# Interface mutations in a nanobody designed against a bacterial mRNA interferase

The starting design was a 119-residue nanobody (VHH) that sat against a surface formed mostly by loops on its target, a bacterial mRNA interferase.

Target sequence: MTLRIDHGALLVADLSPRRGTEAGKLRPVVVLQTDLLNRTGHPSTWVVPCTTRLTGESLLRVCLPAGSAGNDRECEVMIDQSRAVDNRRLRRRLGQLPPALLREVKEKIRRLGDL

Starting design: QVQLQESGGGLVQPGGSLRLSCAASGFTISDYIMYWVRQAPEKGLEWVSTITEDGSEKYYKDSVKGRFTVSRDNAKNTLYLQMNSLKPEDAAQYYCARRNYQQPDSYYRGQGTQVTVSS

The two are predicted to dock like this:
């Protein structure tokens, strides 16, 4: 299985807890990590998870309309939930964020970090 | 108050065309991303198409890409779906939909309009 990990891609990731009877929680994630690292085979990836529990809130959420990045359902990118994940948790590629939506994600991440 | 009314369905032969309309009342559609979804017998709701508030971006399920075109006329508060090259697998009840931001994971939709494709 060859998974393409590109900056701004939308992937499915297994974000289940490491302990207990972990029924895996498969979530869409936006790849925030630079292609400079992605092309080296770096073993972890900086991602931002999405949820289908829609709030409409705009400060810490970016809406991905259904179909916009290969997602079949509308979801929200959870800006305050970014994390590094082991690449073994990345399962498949759904698509790529349009440039405008990716820019919005990056701007909100930058603002969250006070950069 | 928020109401959506779909129309334009009917019976067509494979390869035929239909144009669906969705009249909105109780809200201004230019404020909302609008969706087309469909439901075939014994199946769940299936997303078909998305159009952004000003119509600048349009998205389609892969199986309808190139055959269906979503559009909106914000002045008439109306959403459209042009369906060309219809296939038997497109037969379904079609709904337009809008997110309900006052309830989590909730959408408004109308009663739907039936599309039947028969040879």
């Amino acid at each position: 299985m060859t998974l393409r990990i590109d900056h701004g891609a939308l992937l499915v990731a297994d974000l289940s807890p490491r302990r207990g009877t972990e029924a895996g929680k498969l979530r869409p994630v936006v790849v925030l990590q630079t292609d400079l690292l992605n092309r080296t085979g770096h073993p972890s990836t900086w991602v931002v998870p999405c949820t289908t529990r829609l709030t409409g809130e705009s400060l810490l959420r970016v809406c991905l309309p259904a179909g916009s990045a290969g997602n079949d359902r509308e979801c929200e990118v959870m800006i305050d939930q970014s994390r590094a994940v082991d690449n073994r948790r990345l399962r498949r590629r759904l698509g790529q964020l349009p440039p405008a939506l990716l820019r919005e994600v990056k701007e909100k991440i930058r603002r969250l970090g006070d950069l | 108050q928020v109401q959506l009314q779909e129309s334009g369905g009917g019976l067509v032969q494979p390869g035929g065309s239909l144009r669906l309309s969705c009249a909105a009342s109780g809200f201004t559609i230019s404020d909302y991303i609008m969706y087309w979804v469909r439901q075939a017998p014994e199946k769940g709701l299936e997303w078909v198409s998305t159009i952004t508030e000003d119509g600048s971006e349009k998205y389609y399920k892969d199986s309808v890409k190139g055959r269906f075109t979503v559009s909106r006329d914000n002045a008439k508060n109306t959403l459209y779906l042009q369906m060309n090259s219809l296939k038997p697998e497109d037969a379904a009840q079609y709904y337009c939909a809008r997110r309900n931001y006052q309830q989590p994971d909730s959408y408004y939709r109308g009663q739907g309009t039936q599309v039947t494709v028969s040879s």

All structures and outcomes described here were computed predictions, not measurements. Residues are numbered sequentially along each chain, not by an antibody scheme.

Binder I33 and Y35 in CDR1 rested against target P65 and A66, respectively, and Y35 also contacted and hydrogen-bonded to target E74. Framework W47 covered target A66 and G67. In CDR2, T50 hydrogen-bonded to the backbone of target A66, and Y59 lay along target G67 and S68. In CDR3, R99 lay against target L54 and bonded to its backbone, Y101 met target G56, D105 formed a salt bridge with target R73, and Y107 hydrogen-bonded to target E74.

Each candidate was made by mutating the running best binder and was compared with it.

## CDR3 and the target surface around L54

With R99S/P104G/D105G introduced, the predicted affinity of the binder for the target fell sharply. The mutations removed the side chains that had engaged target L54 and R73, and replaced a rigid proline with flexible glycine. The candidate could not be placed reliably on the target, and the starting design was kept.

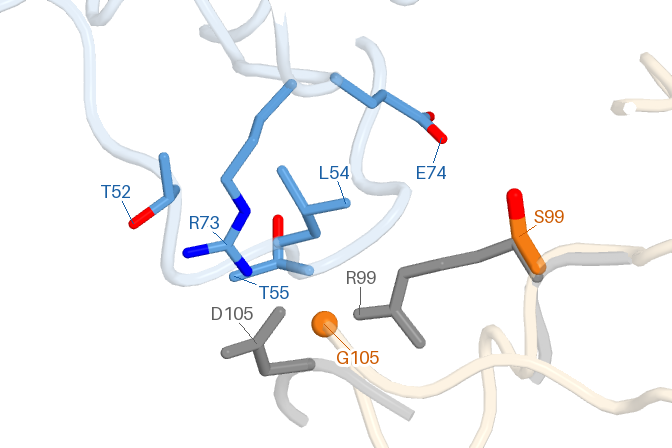
Binder mutations D105G and R99S are overlaid on the earlier pose near target L54, R73 and E74, with old side chains gray, new ones orange and target residues blue. In every panel, a dashed line is a polar contact in that particular model; the text counts only contacts that most of the models share.

Were the binder to take on E57A/P104E, the predicted result would be an improvement in binding. P104 had only grazed target L54, whereas E104 lay against target R53, whose positive charge plausibly suited a glutamate. Binder position 57 made no steady contact in either form, although a contribution from it could not be excluded. This candidate became the running best.

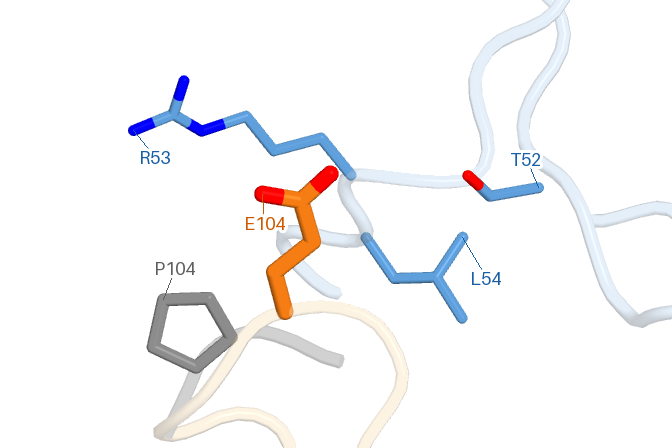
P104E is shown with target T52, R53 and L54.

Introduced into the running best, R99S/E104G/D105G produced a large loss in predicted binding. The side chains contacting target L54, R53 and R73 were removed together, and no dependable binding mode emerged. The mutations were dropped.

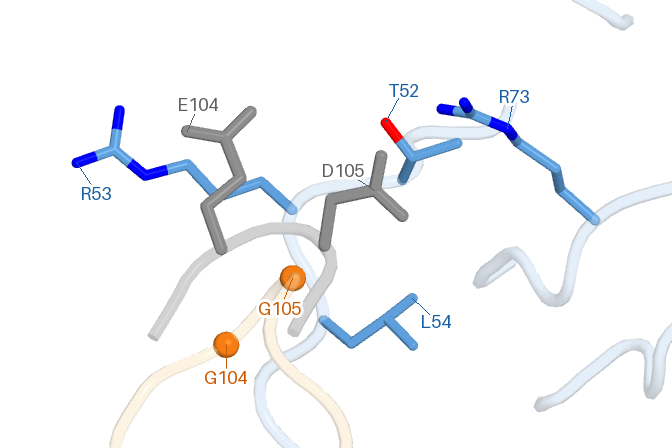
E104G and D105G are overlaid on the earlier pose near target R53, L54 and R73.

With E53Q/E104G/D105G introduced, the predicted affinity rose. The contact with target R53 and the salt bridge to target R73 were lost, but G104 formed a backbone-to-backbone hydrogen bond with target L54, which G105 also brushed. Binder Y101 gained a contact with target E74. The glycines may have let CDR3 settle closer to the target, while binder position 53 shed a negative charge without making any steady contact. All three mutations were carried forward.

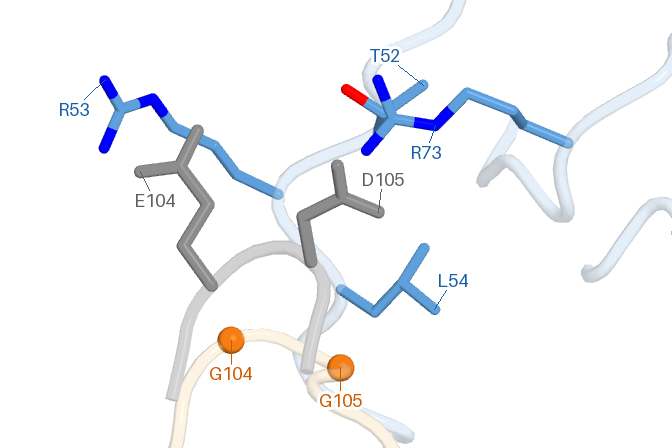
E104G and D105G are shown with target T52, R53, L54 and R73.

## The tyrosines beside target E74

Were the binder to take on Y101K, the expected result would be a large loss of binding. In the running best, Y101 spread across target L54, T55, G56 and E74 and hydrogen-bonded to the last of these. Lysine only skimmed target T55, suggesting that a positive charge near the glutamate could not replace a broad ring and its hydroxyl. Y101 was retained.

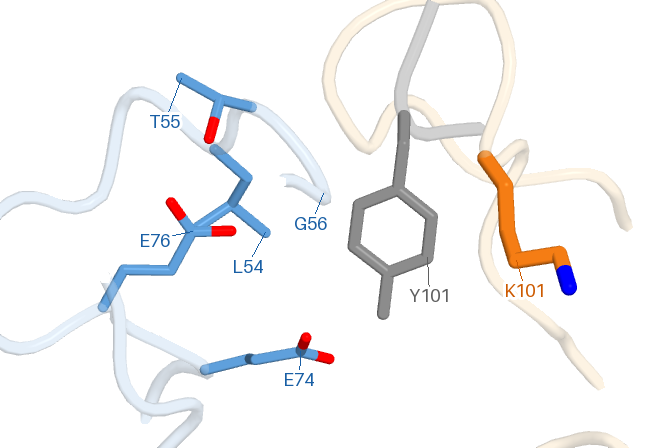
Y101K is shown with target L54, T55, G56, E74 and E76.

Introduced into the running best, Y35M produced a steep loss in modelled binding. Methionine, which lacks the ring and hydroxyl, kept only a faint contact with target A66 and none with target E74. Binder Y101 also lost its hold on target L54 and E74, so the two tyrosines may have supported each other. A new salt bridge from binder R99 to target E76 did not compensate, and Y35 was kept.

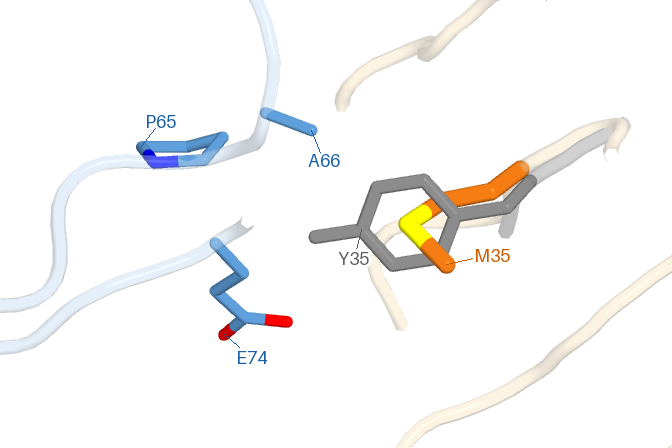
Y35M is shown with target P65, A66 and E74.

## Contacts with target P65, A66 and the L54 loop

With I33R/G104Q introduced, the computed affinity fell sharply, and the candidate was discarded without a reliable pose. A long, charged side chain had replaced the hydrophobic contact with target P65, and glutamine may have restricted the backbone that bonded to target L54. Either could have been responsible.

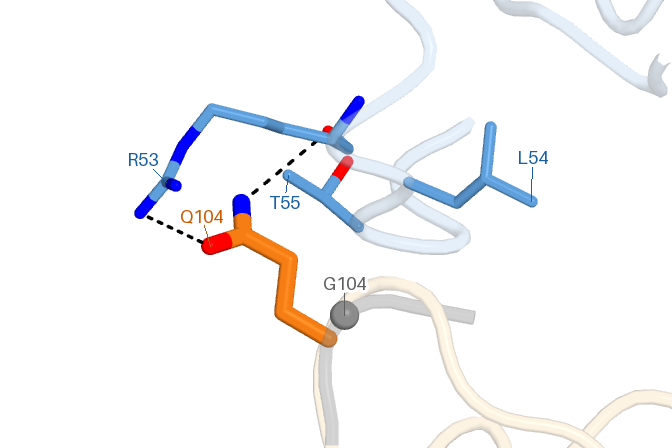
G104Q is shown with target R53, L54 and T55.

Were the binder to take on I33Y/Y101E, the predicted result would be a severe loss of binding. Tyrosine may have been too bulky beside target P65, and glutamate would have put a negative charge where Y101 had bonded to the acidic target E74. The complex was too uncertain to confirm either idea, and neither mutation was kept.

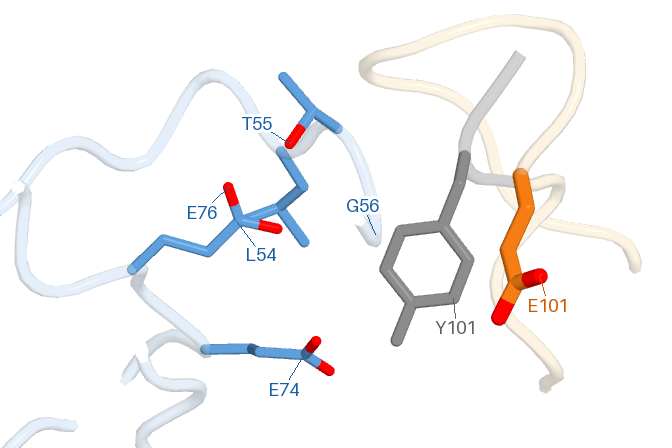
Y101E is overlaid on the earlier pose near target L54, T55, G56 and E74.

Introduced into the running best, I29F/A57S/G104P produced a large loss in predicted binding. Binder positions 29 and 57 had no steady target contact before or after. Proline, with its constrained backbone and no amide hydrogen, lost the bond that G104 had made to target L54. Binder Y35 also lay less closely against target E74, as did Y101 against target L54 and T55. G104P was thus the likeliest cause, though it was not isolated, and the running best stood.

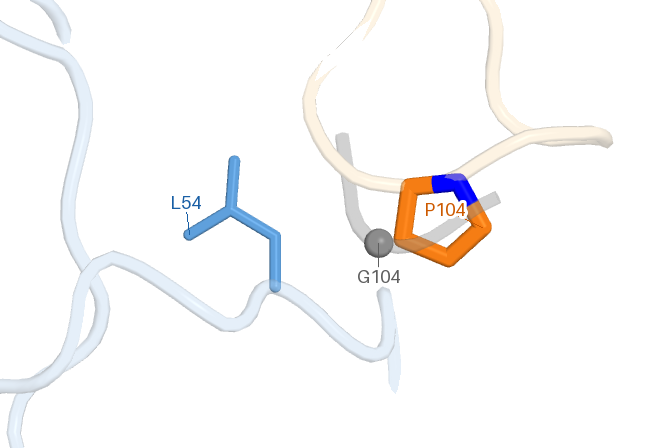
G104P is shown with target L54.

With T50V introduced, the predicted affinity dropped steeply, and no trustworthy pose was found. Valine resembles threonine in size but lacks its hydroxyl, which pointed to the hydrogen bond with the backbone of target A66 as an important anchor. T50 was retained.

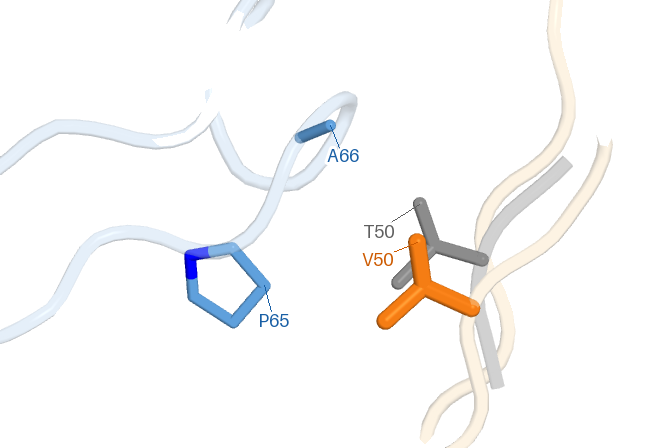
T50V is shown with target P65 and A66.

Were the binder to take on I33P, the expected result would be much weaker binding. Isoleucine had offered a branched, nonpolar surface to the ring of target P65. Proline may have reduced that surface or distorted the CDR1 backbone, but the candidate's position on the target was unresolved. I33 stayed.

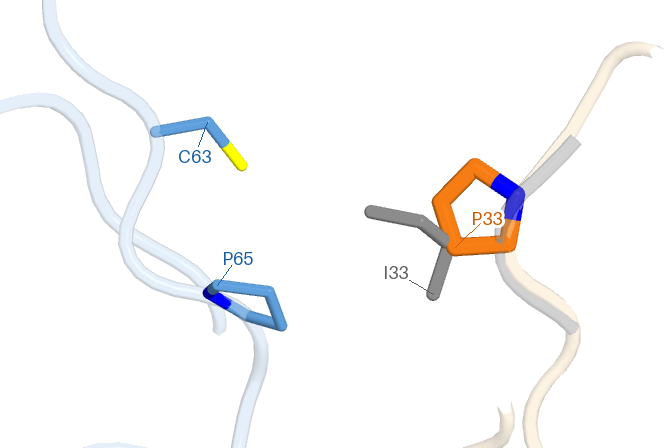
I33P is shown with target C63 and P65.

## CDR3 between target L54 and E74

Introduced into the running best, R99S produced a gain in predicted binding and was carried forward. Arginine had leaned on target L54, whereas the small serine hydrogen-bonded to target E74, joining binder Y35 and Y101 around that carboxylate. The new running best differed from the unsuccessful R99S/E104G/D105G candidate only by E53Q. Binder Q53 therefore mattered in this background, although its lack of steady contacts left the reason unexplained.

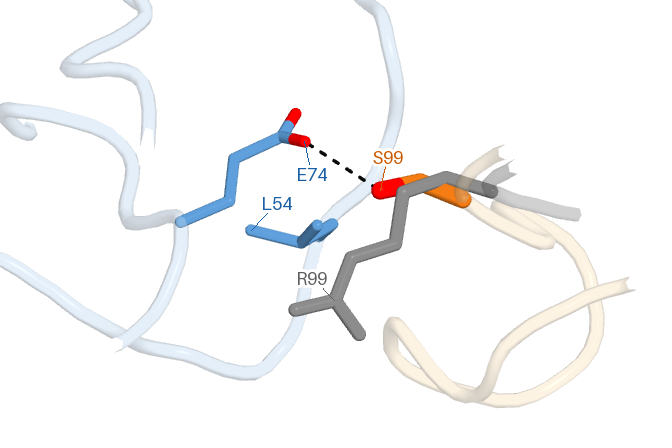
R99S is shown with target L54 and E74.

With I33M/S99H/Y101T introduced, the modelled affinity fell sharply. The mutations altered the contact with target P65, replaced two hydrogen-bond partners of target E74 and removed the ring lying over target L54 to G56. No credible pose remained to help separate these effects, and the candidate was set aside.

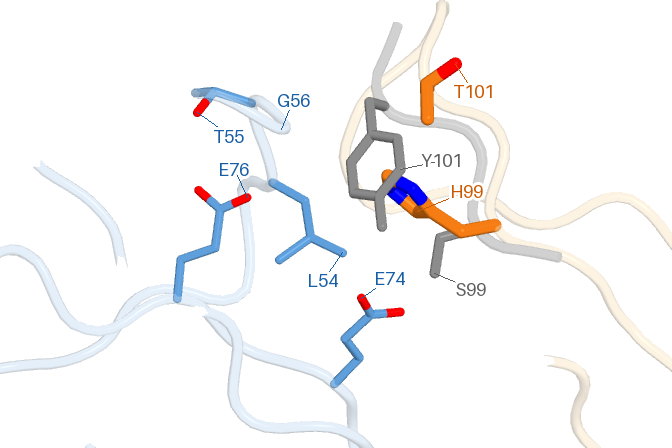
Y101T and S99H are shown with target L54, T55, G56 and E74.

Were the binder to take on S99G/G105A, the predicted result would be a large loss of binding. Without a hydroxyl, G99 merely brushed target E74, and A105 lost the light contacts of G105 with target T52 and L54. The binder shifted, and its Y101 came away from target L54, T55 and G56. The missing hydrogen bond or the added methyl group could have displaced the loop, and neither mutation was adopted.

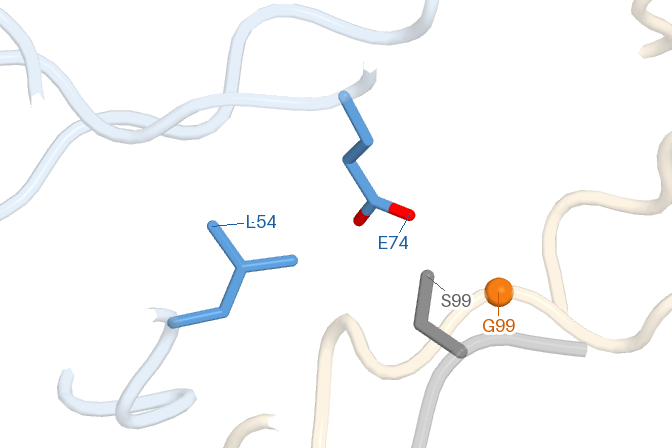
S99G is shown with target L54 and E74.

Introduced into the running best, I29F/S99R produced a loss in computed binding. The restored arginine touched target L54 again, but gave up the bond to target E74 and brought its positive charge close to target R73. Binder position 29 still made no steady contact. The result agreed with the earlier preference for S99, which was kept.

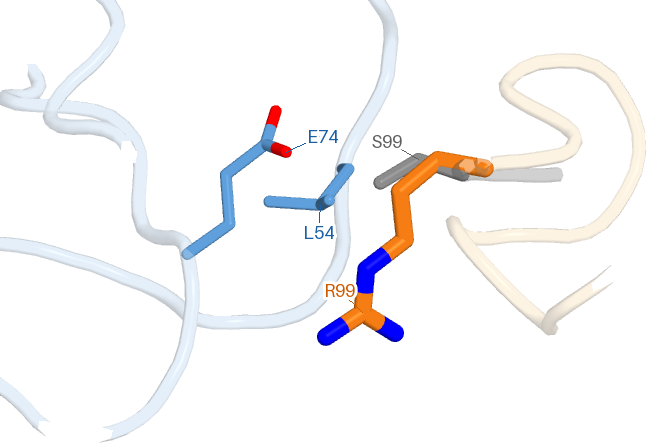
S99R is shown with target L54 and E74.

## CDR1 and CDR2 together with CDR3

With I33V/Y35V/Y101E introduced, the predicted affinity fell steeply. Both tyrosines that bonded to target E74 were gone, one replaced by a potentially repulsive carboxylate, and the side chain against target P65 was shortened. The candidate had no well-defined pose and was not pursued.

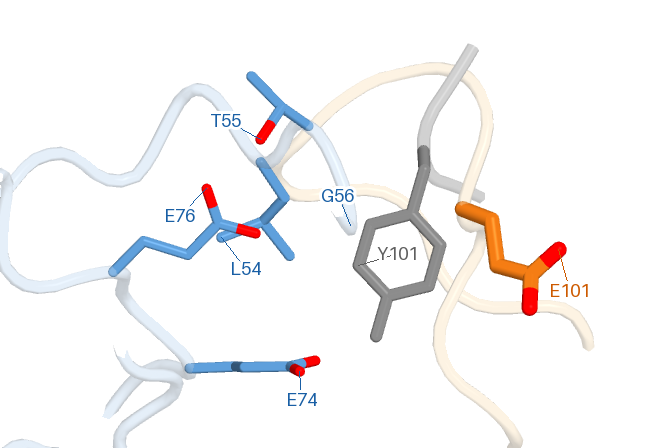
Y101E is shown with target L54, T55, G56, E74 and E76.

Were the binder to take on T50M/Y101V, the expected result would be a major loss of binding. Neither nonpolar side chain could reproduce the hydrogen bonds to target A66 and E74, and valine was probably too short to span target L54 to G56. The binding mode was uncertain, and the running best was unchanged.

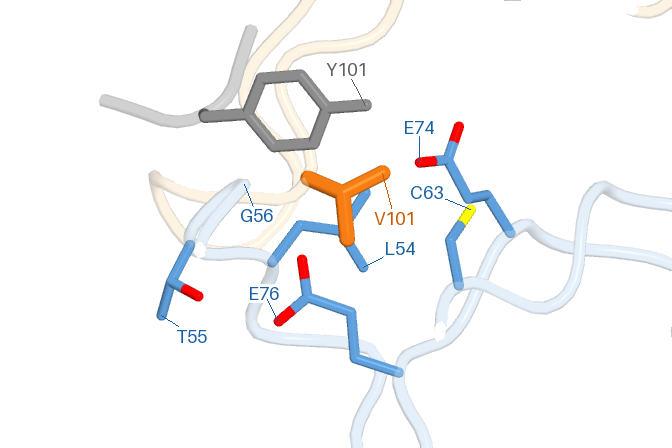
Y101V is overlaid on the earlier pose near target L54, T55, G56 and E74.

Introduced into the running best, T50M/Y59H/G105I produced a large loss in predicted binding. The mutations removed the hydroxyl bonded to target A66, shrank the ring over target G67 and S68, and added bulk near target T52 and L54. The candidate could not be positioned reliably, and no single cause could be assigned. It was discarded.

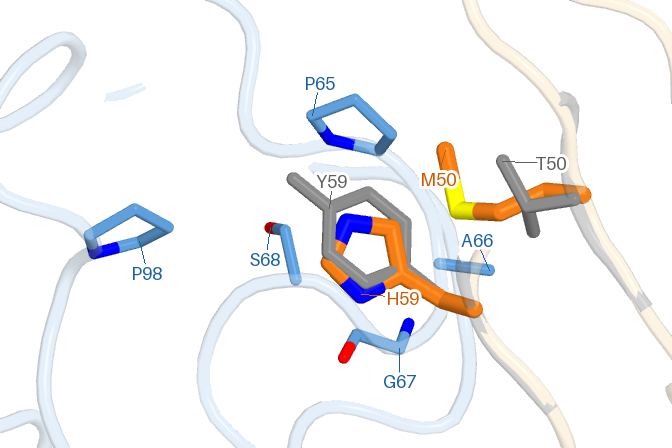
Y59H and T50M are overlaid on the earlier pose near target P65, A66, G67 and S68.

## The interface as a whole

The best design carried E53Q/E57A/R99S/P104G/D105G. It was predicted to bind far better than the starting design, and its interface was modelled with confidence.

Final design: QVQLQESGGGLVQPGGSLRLSCAASGFTISDYIMYWVRQAPEKGLEWVSTITQDGSAKYYKDSVKGRFTVSRDNAKNTLYLQMNSLKPEDAAQYYCARSNYQQGGSYYRGQGTQVTVSS

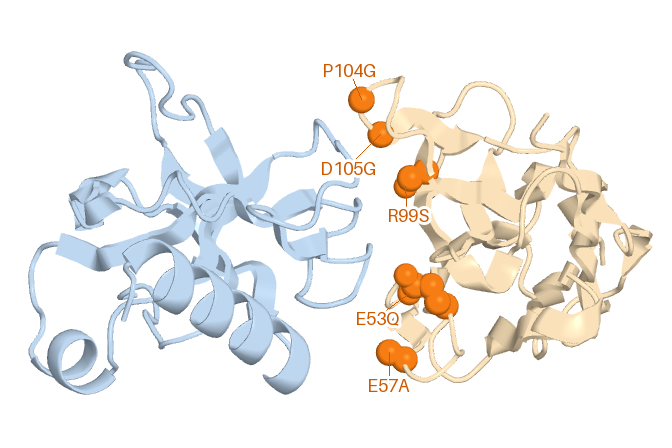
The whole final complex is shown with the target pale blue, the binder pale orange and the side chains that differ from the start as orange spheres.

The predictions favored a binder that surrounded target E74 with neutral hydroxyl groups from Y35, S99 and Y101, with the two rings also covering target A66 and L54 to G56. Along target P65 to S68, they favored a branched hydrophobic residue at binder position 33 and a hydrogen-bonding threonine at 50. The aromatic binder residues W47 and Y59 completed that surface, with W47 also reaching target D72, although neither was tested alone.

In CDR3, the predictions favored glycines at 104 and 105, with the backbone of 104 bonding to target L54, accompanied by a neutral Q53 in CDR2. They disfavored losing the hydroxyl-bearing side chains at binder positions 35, 50 and 101, placing proline at 33, or returning to arginine at 99. Less directly, combined mutations argued against an acidic residue at 101 and against adding bulk or rigidity to the glycine pair.